The target was adenosylcobinamide kinase from Eubacteriales.

Target sequence: MILIVGGMAQGKKKFAEDMFAGAEAVRWADGASAALEDFAQAPFGCHFHLLIRRLMEGDPALRAGKMWLSMAAKEKLAQALTRFLLERCRSRVLVTEEIGSGIIPLDPLERLYREQAGRVCCCLAAEADQVWRVVCGVGGRIK

Starting binder sequence: MSKKERMELFYEMVDLFSEIVDLMKEKGFSKETTNEIGAILAEAIIDAYLEDKSKEKIKELKKIVKALKKL

The predicted pose of the binder on its target:
């Protein structure tokens, strides 16, 4: 799996598309809106940080947000979420924003989400074959 | 056990956790007690998932739900 990270509007998806500009059109599953099953089966996933958010607060079957609040500082929660996502997703490429830069949210639950999403991203980077950071449309390999 | 089955068991534990917390609030447990018990349950659920003992944990959680409904 290839993990692509960077700030908002840095051209991460375009960079990934150029990486695979050999034959087929890249079809993105969007972590902001795609059903979990559809995202999990897609070879290319974007907005992965928003999928993590939805798993923790917006999925009625999971209700993980209540557990998230109970485990806010625990690395065990990030480990469990990482295992859950790695067992589910068949992604070749995952694109995510770097969580933790910019304005700190006023909502305490938003701050806890950002911390856990950052921990999940670190765990995914450890399992990835390659990690790229995209800044202003320019990709640099960092793993 | 398949990755799909492990995920489904995790979903079930999270649902049971949420039900227990909601029942505790309905039965008049204090916010402090509900949060303390919630943290204990959340850690137990995460341990069970990581150790592949989710089926056993689900049976325990269902017993807790049944007990709370009788209060």
């Amino acid at each position: 799996m290839i993990l692509i990270v960077g700030g908002m509007a840095q051209g991460k998806k375009k960079f990934a598309e150029d990486m695979f500009a050999g034959a087929e059109a890249v079809r993105w599953a969007d972590g902001a809106s795609a059903a979990l099953e559809d995202f999990a089966q897609a070879p290319f996933g974007c907005h992965f940080h928003l999928l993590i958010r939805r798993l923790m607060e917006g999925d009625p079957a999971l209700r993980a947000g209540k557990m998230w609040l109970s485990m806010a500082a625990k690395e065990k929660l990030a480990q469990a979420l990482t295992r859950f996502l790695l067992e589910r997703c068949r992604s070749r490429v995952l694109v995510t924003e770097e969580i933790g830069s910019g304005i700190i949210p006023l909502d305490p639950l938003e701050r806890l989400y950002r911390e856990q999403a950052g921990r999940v991203c670190c765990c995914l980077a450890a399992e990835a074959d390659q990690v790229w950071r995209v800044v202003c449309g320019v990709g640099g390999r960092i793993k | 056990m398949s990755k799909k089955e492990r995920m489904e068991l995790f979903y079930e534990m999270v649902d049971l956790f949420s039900e227990i917390v909601d029942l505790m609030k309905e039965k008049g447990f204090s916010k402090e007690t509900t949060n303390e018990i919630g943290a204990i349950l959340a850690e137990a659920i995460i341990d069970a998932y990581l150790e592949d003992k989710s089926k056993e944990k689900i049976k325990e959680l269902k017993k807790i739900v049944k007990a709370l409904k009788k209060l």

All structures and outcomes below came from modelling, and none was tested in the laboratory.

## Step 1: position 7

The first mutation put tyrosine in place of the binder's Met7, which had no assignable contacts because the starting design lacked a reliable pose. Predicted affinity was essentially unchanged. The pose stayed uncertain, and the starting design remained the template.

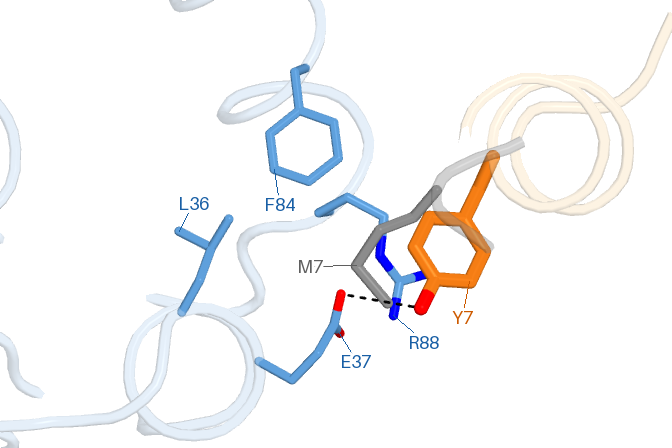
Tyrosine in place of Met7 near target Leu36, Glu37, Phe84 and Arg88, with the old side chain gray, the new one orange and the target's residues blue. Only one of the repeated predictions is pictured each time, with dashes for its possible hydrogen bonds; the text counts only contacts that most of the models share.

## Step 2: position 17

Tyrosine went in place of the binder's Phe17, also on the first helix and without known partners. The variant outperformed the start in silico and became the template. Tyr17 lay against target Met67 and hydrogen-bonded to Ser70, so the added hydroxyl may have helped settle the pose.

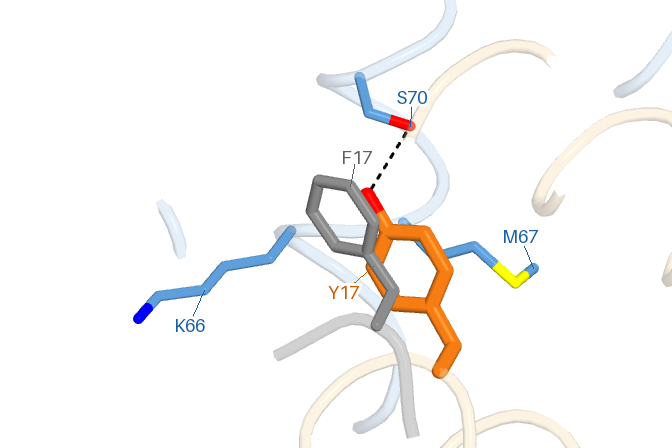
Tyrosine in place of Phe17, with target Lys66, Met67 and Ser70.

## Step 3: positions 44 and 60

This step combined glycine in place of Ala44, on the binder's second helix, with lysine in place of Glu60, on its third. Neither original residue touched the target consistently. The predicted loss was large, and no dependable pose remained. Glycine may have weakened the helix, but the two effects could not be separated.

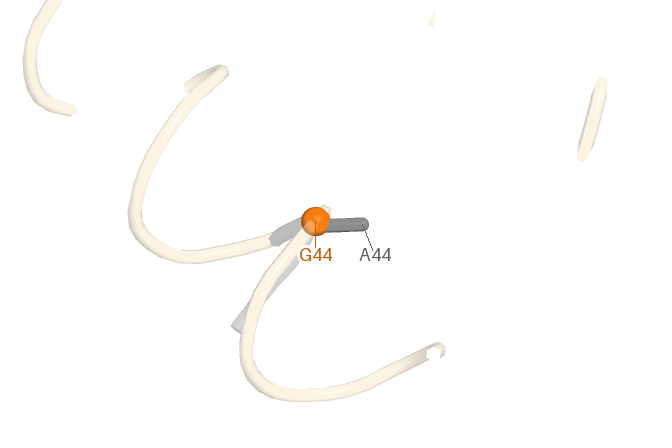
Glycine in place of Ala44, overlaid on the template's pose, with no target residue close enough to draw.

## Step 4: position 6

Phenylalanine was tried in place of the binder's Arg6, which formed a salt bridge with target Glu87. Predicted affinity decreased, and the pose became uncertain. This template may have depended on the charge pair.

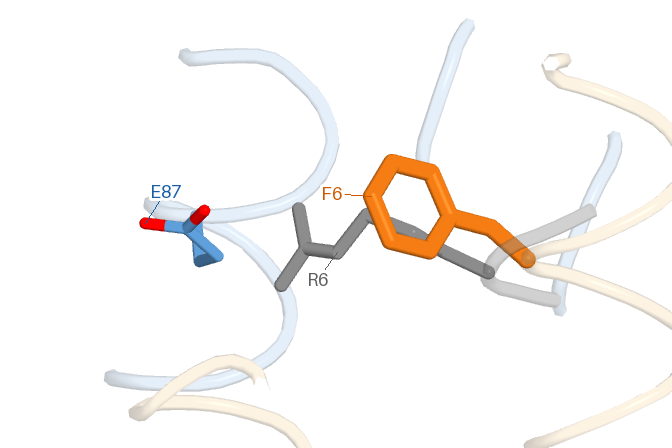
Phenylalanine in place of Arg6, overlaid on the template's pose beside target Glu87.

## Step 5: position 50

The binder's Leu50 rested against target Arg83 and Glu87. With arginine in place of Leu50, the design came out far behind in the prediction and could not be placed reliably. Nonpolar contact was probably lost, and a positive charge beside Arg83 may have added to the cost.

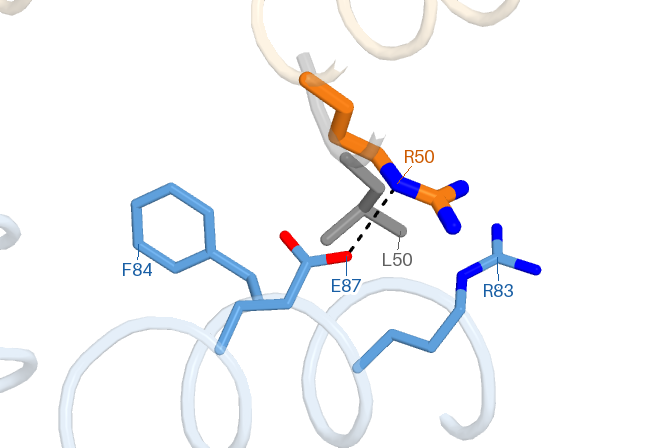
Arginine in place of Leu50, with target Arg83, Phe84 and Glu87.

## Step 6: positions 3 and 46

The binder received glycine in place of Lys3, which touched target Arg88, and alanine in place of Ile46, which touched target Met67 and Trp68. The pair was computed to be unfavorable and left the pose unresolved. Both side chains had been shortened, so neither could be blamed individually.

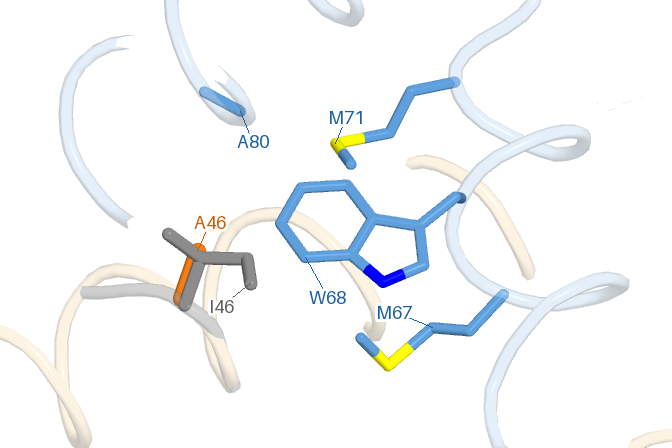
Alanine in place of Ile46, overlaid on the template's pose with target Met67, Trp68, Met71 and Ala80.

## Step 7: position 50

Glutamine in place of the binder's Leu50 put a neutral, polar residue at the contact with target Arg83 and Glu87. It underperformed badly in silico, with no trustworthy pose. Since arginine had done likewise, the loss of leucine's hydrophobic bulk seemed a better explanation than charge.

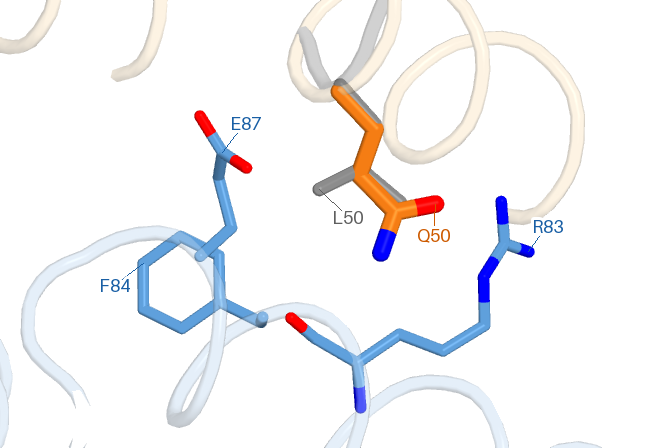
Glutamine in place of Leu50, overlaid on the template's pose with target Arg83, Phe84 and Glu87.

## Step 8: positions 3 and 4

Glycine in place of the binder's Lys3, the neighbor of target Arg88, was paired with glutamate in place of Lys4, which had no lasting contact. The prediction came out about level, and the template stayed. In a shifted pose, Gly3 only grazed target Glu87 while Glu4 took over the Arg88 contact, perhaps compensating.

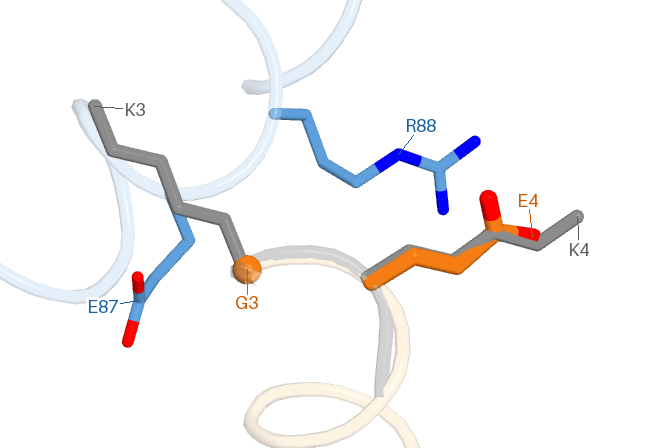
Glycine in place of Lys3 and glutamate in place of Lys4 near target Glu87 and Arg88, with the old binder overlaid on the new pose.

## Step 9: positions 8 and 39

Lysine went in place of the binder's Glu8, which did not engage the target, and glutamate in place of Ala39, which brushed target Ser70 and Met71. Predicted affinity hardly moved, and neither mutation was kept. Lys8 found no partner, while Glu39 reached target Lys74 without forming a salt bridge. Gains and losses elsewhere, including the loss of Tyr17's hydrogen bond, may have cancelled out.

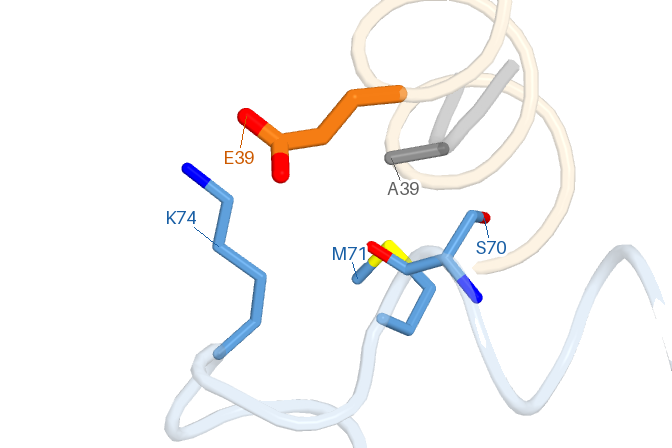
Glutamate in place of Ala39, with target Ser70, Met71 and Lys74.

## Step 10: position 42

Leucine was introduced in place of the binder's Ala42, which sat against target Met67 and Met71. A large predicted loss followed, and the pose was no longer secure. Leucine suits methionine chemically, so lack of room was the likelier problem.

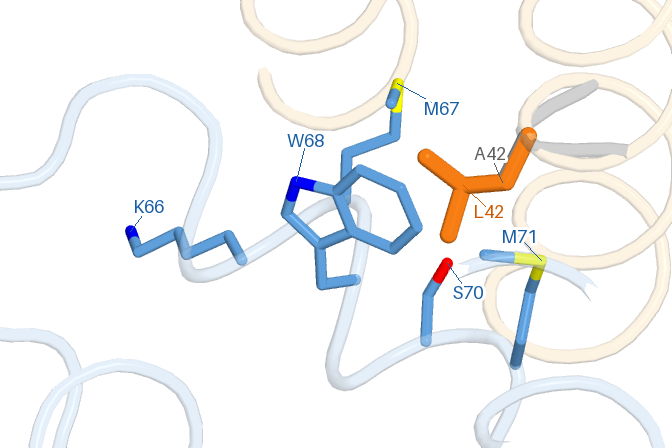
Leucine in place of Ala42, overlaid on the template's pose with target Lys66, Met67, Trp68, Ser70 and Met71.

## Step 11: positions 6 and 14

Phenylalanine in place of the binder's Arg6, the salt-bridge partner of target Glu87, was now combined with alanine in place of Val14, which touched target Ala64 and Met67. The pair came out ahead in the prediction and became the template.

The pose shifted. Phe6 leaned on target Arg83 and Glu87, and Ala14 kept valine's partners. The binder's Met1 and Lys3 gained hydrogen bonds to target Arg88 and the Phe84 backbone, respectively, although Tyr17 lost its bond to Ser70. Because Phe6 alone had been unfavorable, the smaller residue at 14 may have allowed a seating that suited the ring. Ala14 was never tried alone.

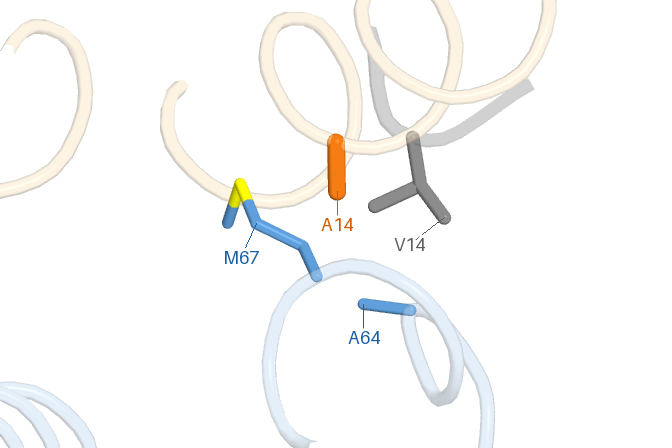
Alanine in place of Val14, with target Ala64 and Met67.

## Step 12: position 3

Glycine in place of the binder's Lys3 was next tried by itself. In this template, the lysine touched target Ala40, Arg88 and Cys89 and hydrogen-bonded to the backbone of Phe84, Leu85 and Glu87. Predicted affinity decreased. Gly3 made only faint contact with Glu87 and Arg88, and Met1's hydrogen bond disappeared. The lysine had probably anchored the binder's N-terminus at the end of the target helix, where backbone carbonyls welcome a positive charge.

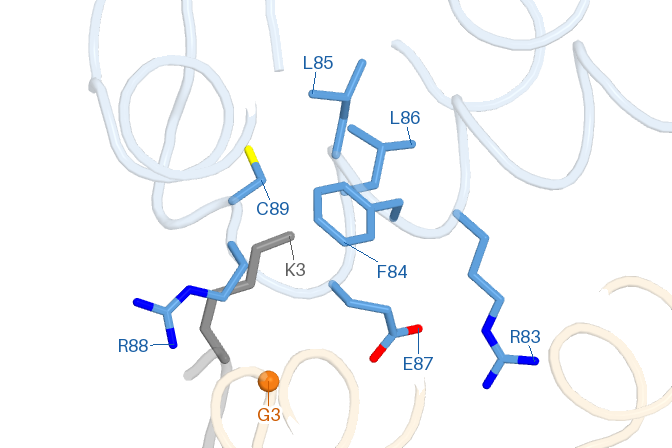
Glycine in place of Lys3, with target residues Arg83 through Cys89.

## Step 13: position 47

The binder's Asp47 formed a salt bridge with target Lys76. Asparagine in place of Asp47 was computed to be strongly unfavorable, leaving no clear pose. The two residues are nearly the same size, which pointed to the negative charge as the important feature.

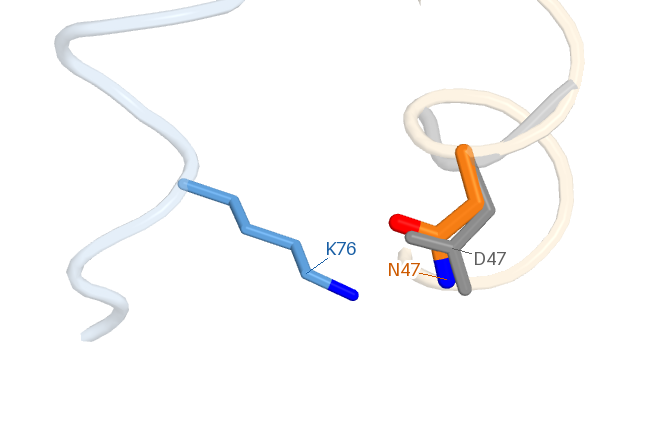
Asparagine in place of Asp47, overlaid on the template's pose beside target Lys76.

## Step 14: position 6

Leucine went in place of the binder's Phe6, whose ring lay on target Arg83 and Glu87. The variant underperformed the template in silico. Leu6 merely skimmed target Arg88, and Lys3 lost its hold on Ala40 and the Phe84 backbone. This pose apparently needed the ring's broad face, beyond hydrophobicity alone.

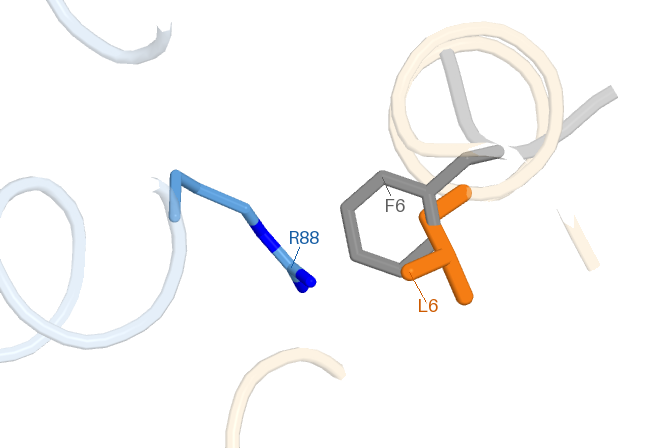
Leucine in place of Phe6 near target Arg88, with the old binder overlaid on the new pose.

## Step 15: positions 3 and 7

Serine in place of the binder's Lys3, which bonded to the target backbone around Phe84, came with phenylalanine in place of Met7, which touched target Glu37, Gln41 and Phe84. The result was a predicted loss. Ser3 hydrogen-bonded to target Gln41 instead, and Phe7 kept methionine's partners while adding Ala40. Losing the lysine was a plausible cause, given step 12, but Phe7 was not tested separately.

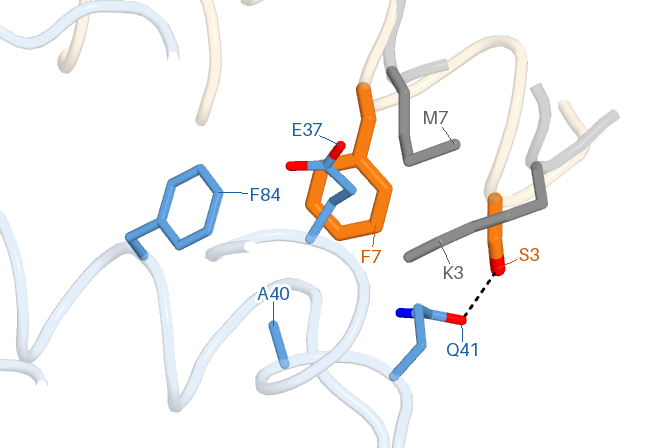
Serine in place of Lys3 and phenylalanine in place of Met7 near target Glu37, Ala40, Gln41 and Phe84, with the old binder overlaid on the new pose.

## Step 16: position 42

Histidine was tried in place of the binder's Ala42, which now touched target Met71. Predicted affinity fell sharply, and the binder had no convincing placement. As with leucine, the larger side chain probably crowded the target helix.

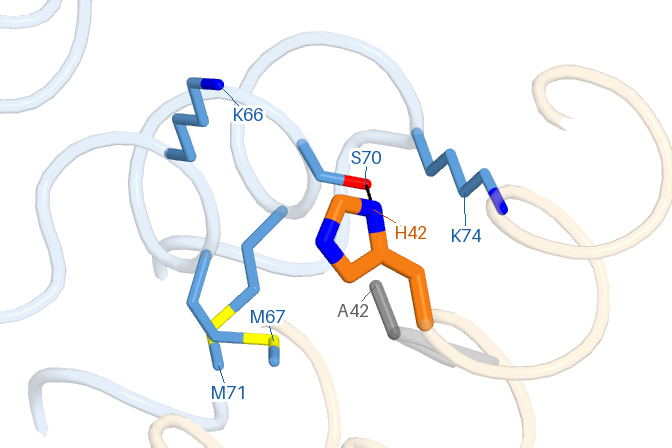
Histidine in place of Ala42, with target Lys66, Met67, Ser70, Met71 and Lys74.

## Step 17: position 46

Alanine in place of the binder's Ile46 returned as a single mutation, with the isoleucine now touching target Met71, Lys76 and Ala80. It produced a large predicted gain and was kept.

Ala46 still met Met71 and Lys76. The binder's Phe10 and Ala39 reached target Met71 and Lys74, respectively, and Tyr17 regained its bond to Ser70, while Asp22 lost a salt bridge to target Lys66. Removing bulk may have let the helices settle closer. The different outcome in step 6 could have reflected either the accompanying Gly3 or the earlier template.

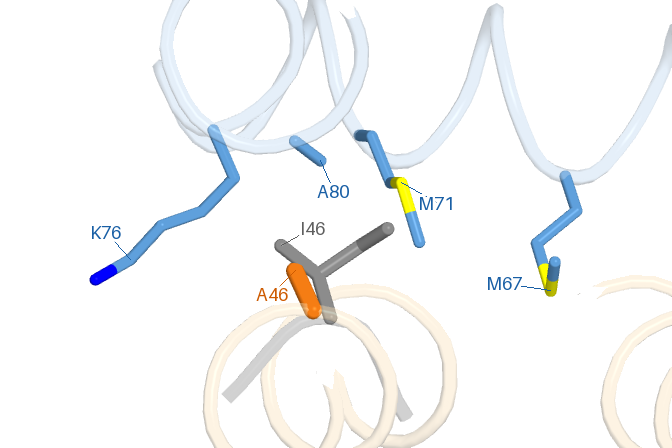
Alanine in place of Ile46, with target Met67, Met71, Lys76 and Ala80.

## The resulting design

The best design carried Phe6, Ala14, Tyr17 and Ala46. It far outperformed the start in silico and had a confidently modelled interface.

Final binder sequence: MSKKEFMELFYEMADLYSEIVDLMKEKGFSKETTNEIGAILAEAIADAYLEDKSKEKIKELKKIVKALKKL

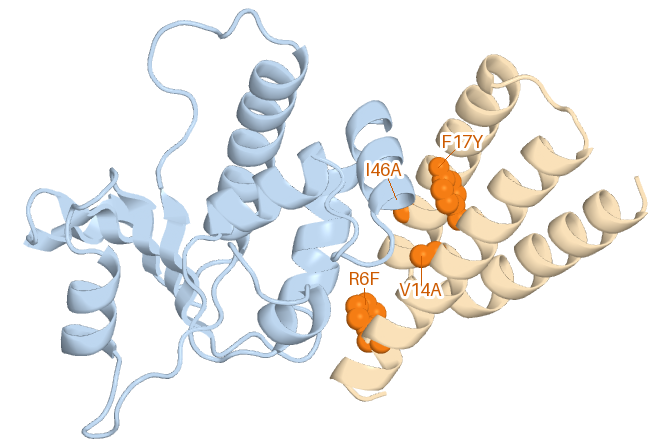
The whole final complex, with the target pale blue, the binder pale orange and the side chains that differ from the start as orange spheres.

The predictions favored small binder residues facing the target's stretch from Ala64 to Lys76: alanine at 42 and 46, and at 14 alongside Phe6. The binder's Phe10 covered target Met67, Trp68, Met71 and Phe84, and Tyr11 hydrogen-bonded to Glu37, though neither was varied.

Around that center, they favored tyrosine at 17 for target Met67 and Ser70, a negative charge at 47 for Lys76, and a long, positive lysine at 3 for the backbone from Phe84 to Glu87. Target Arg83 was best met by leucine at 50 and, once Ala14 was present, an aromatic ring at 6.

The changes to avoid, according to the predictions, were enlarging position 42, making 50 polar, neutralizing 47, shortening Lys3 in the later pose and combining Gly44 with Lys60. Mutations at 6 and 46 were favorable only in some combinations, so a predicted loss in one context did not rule them out in another.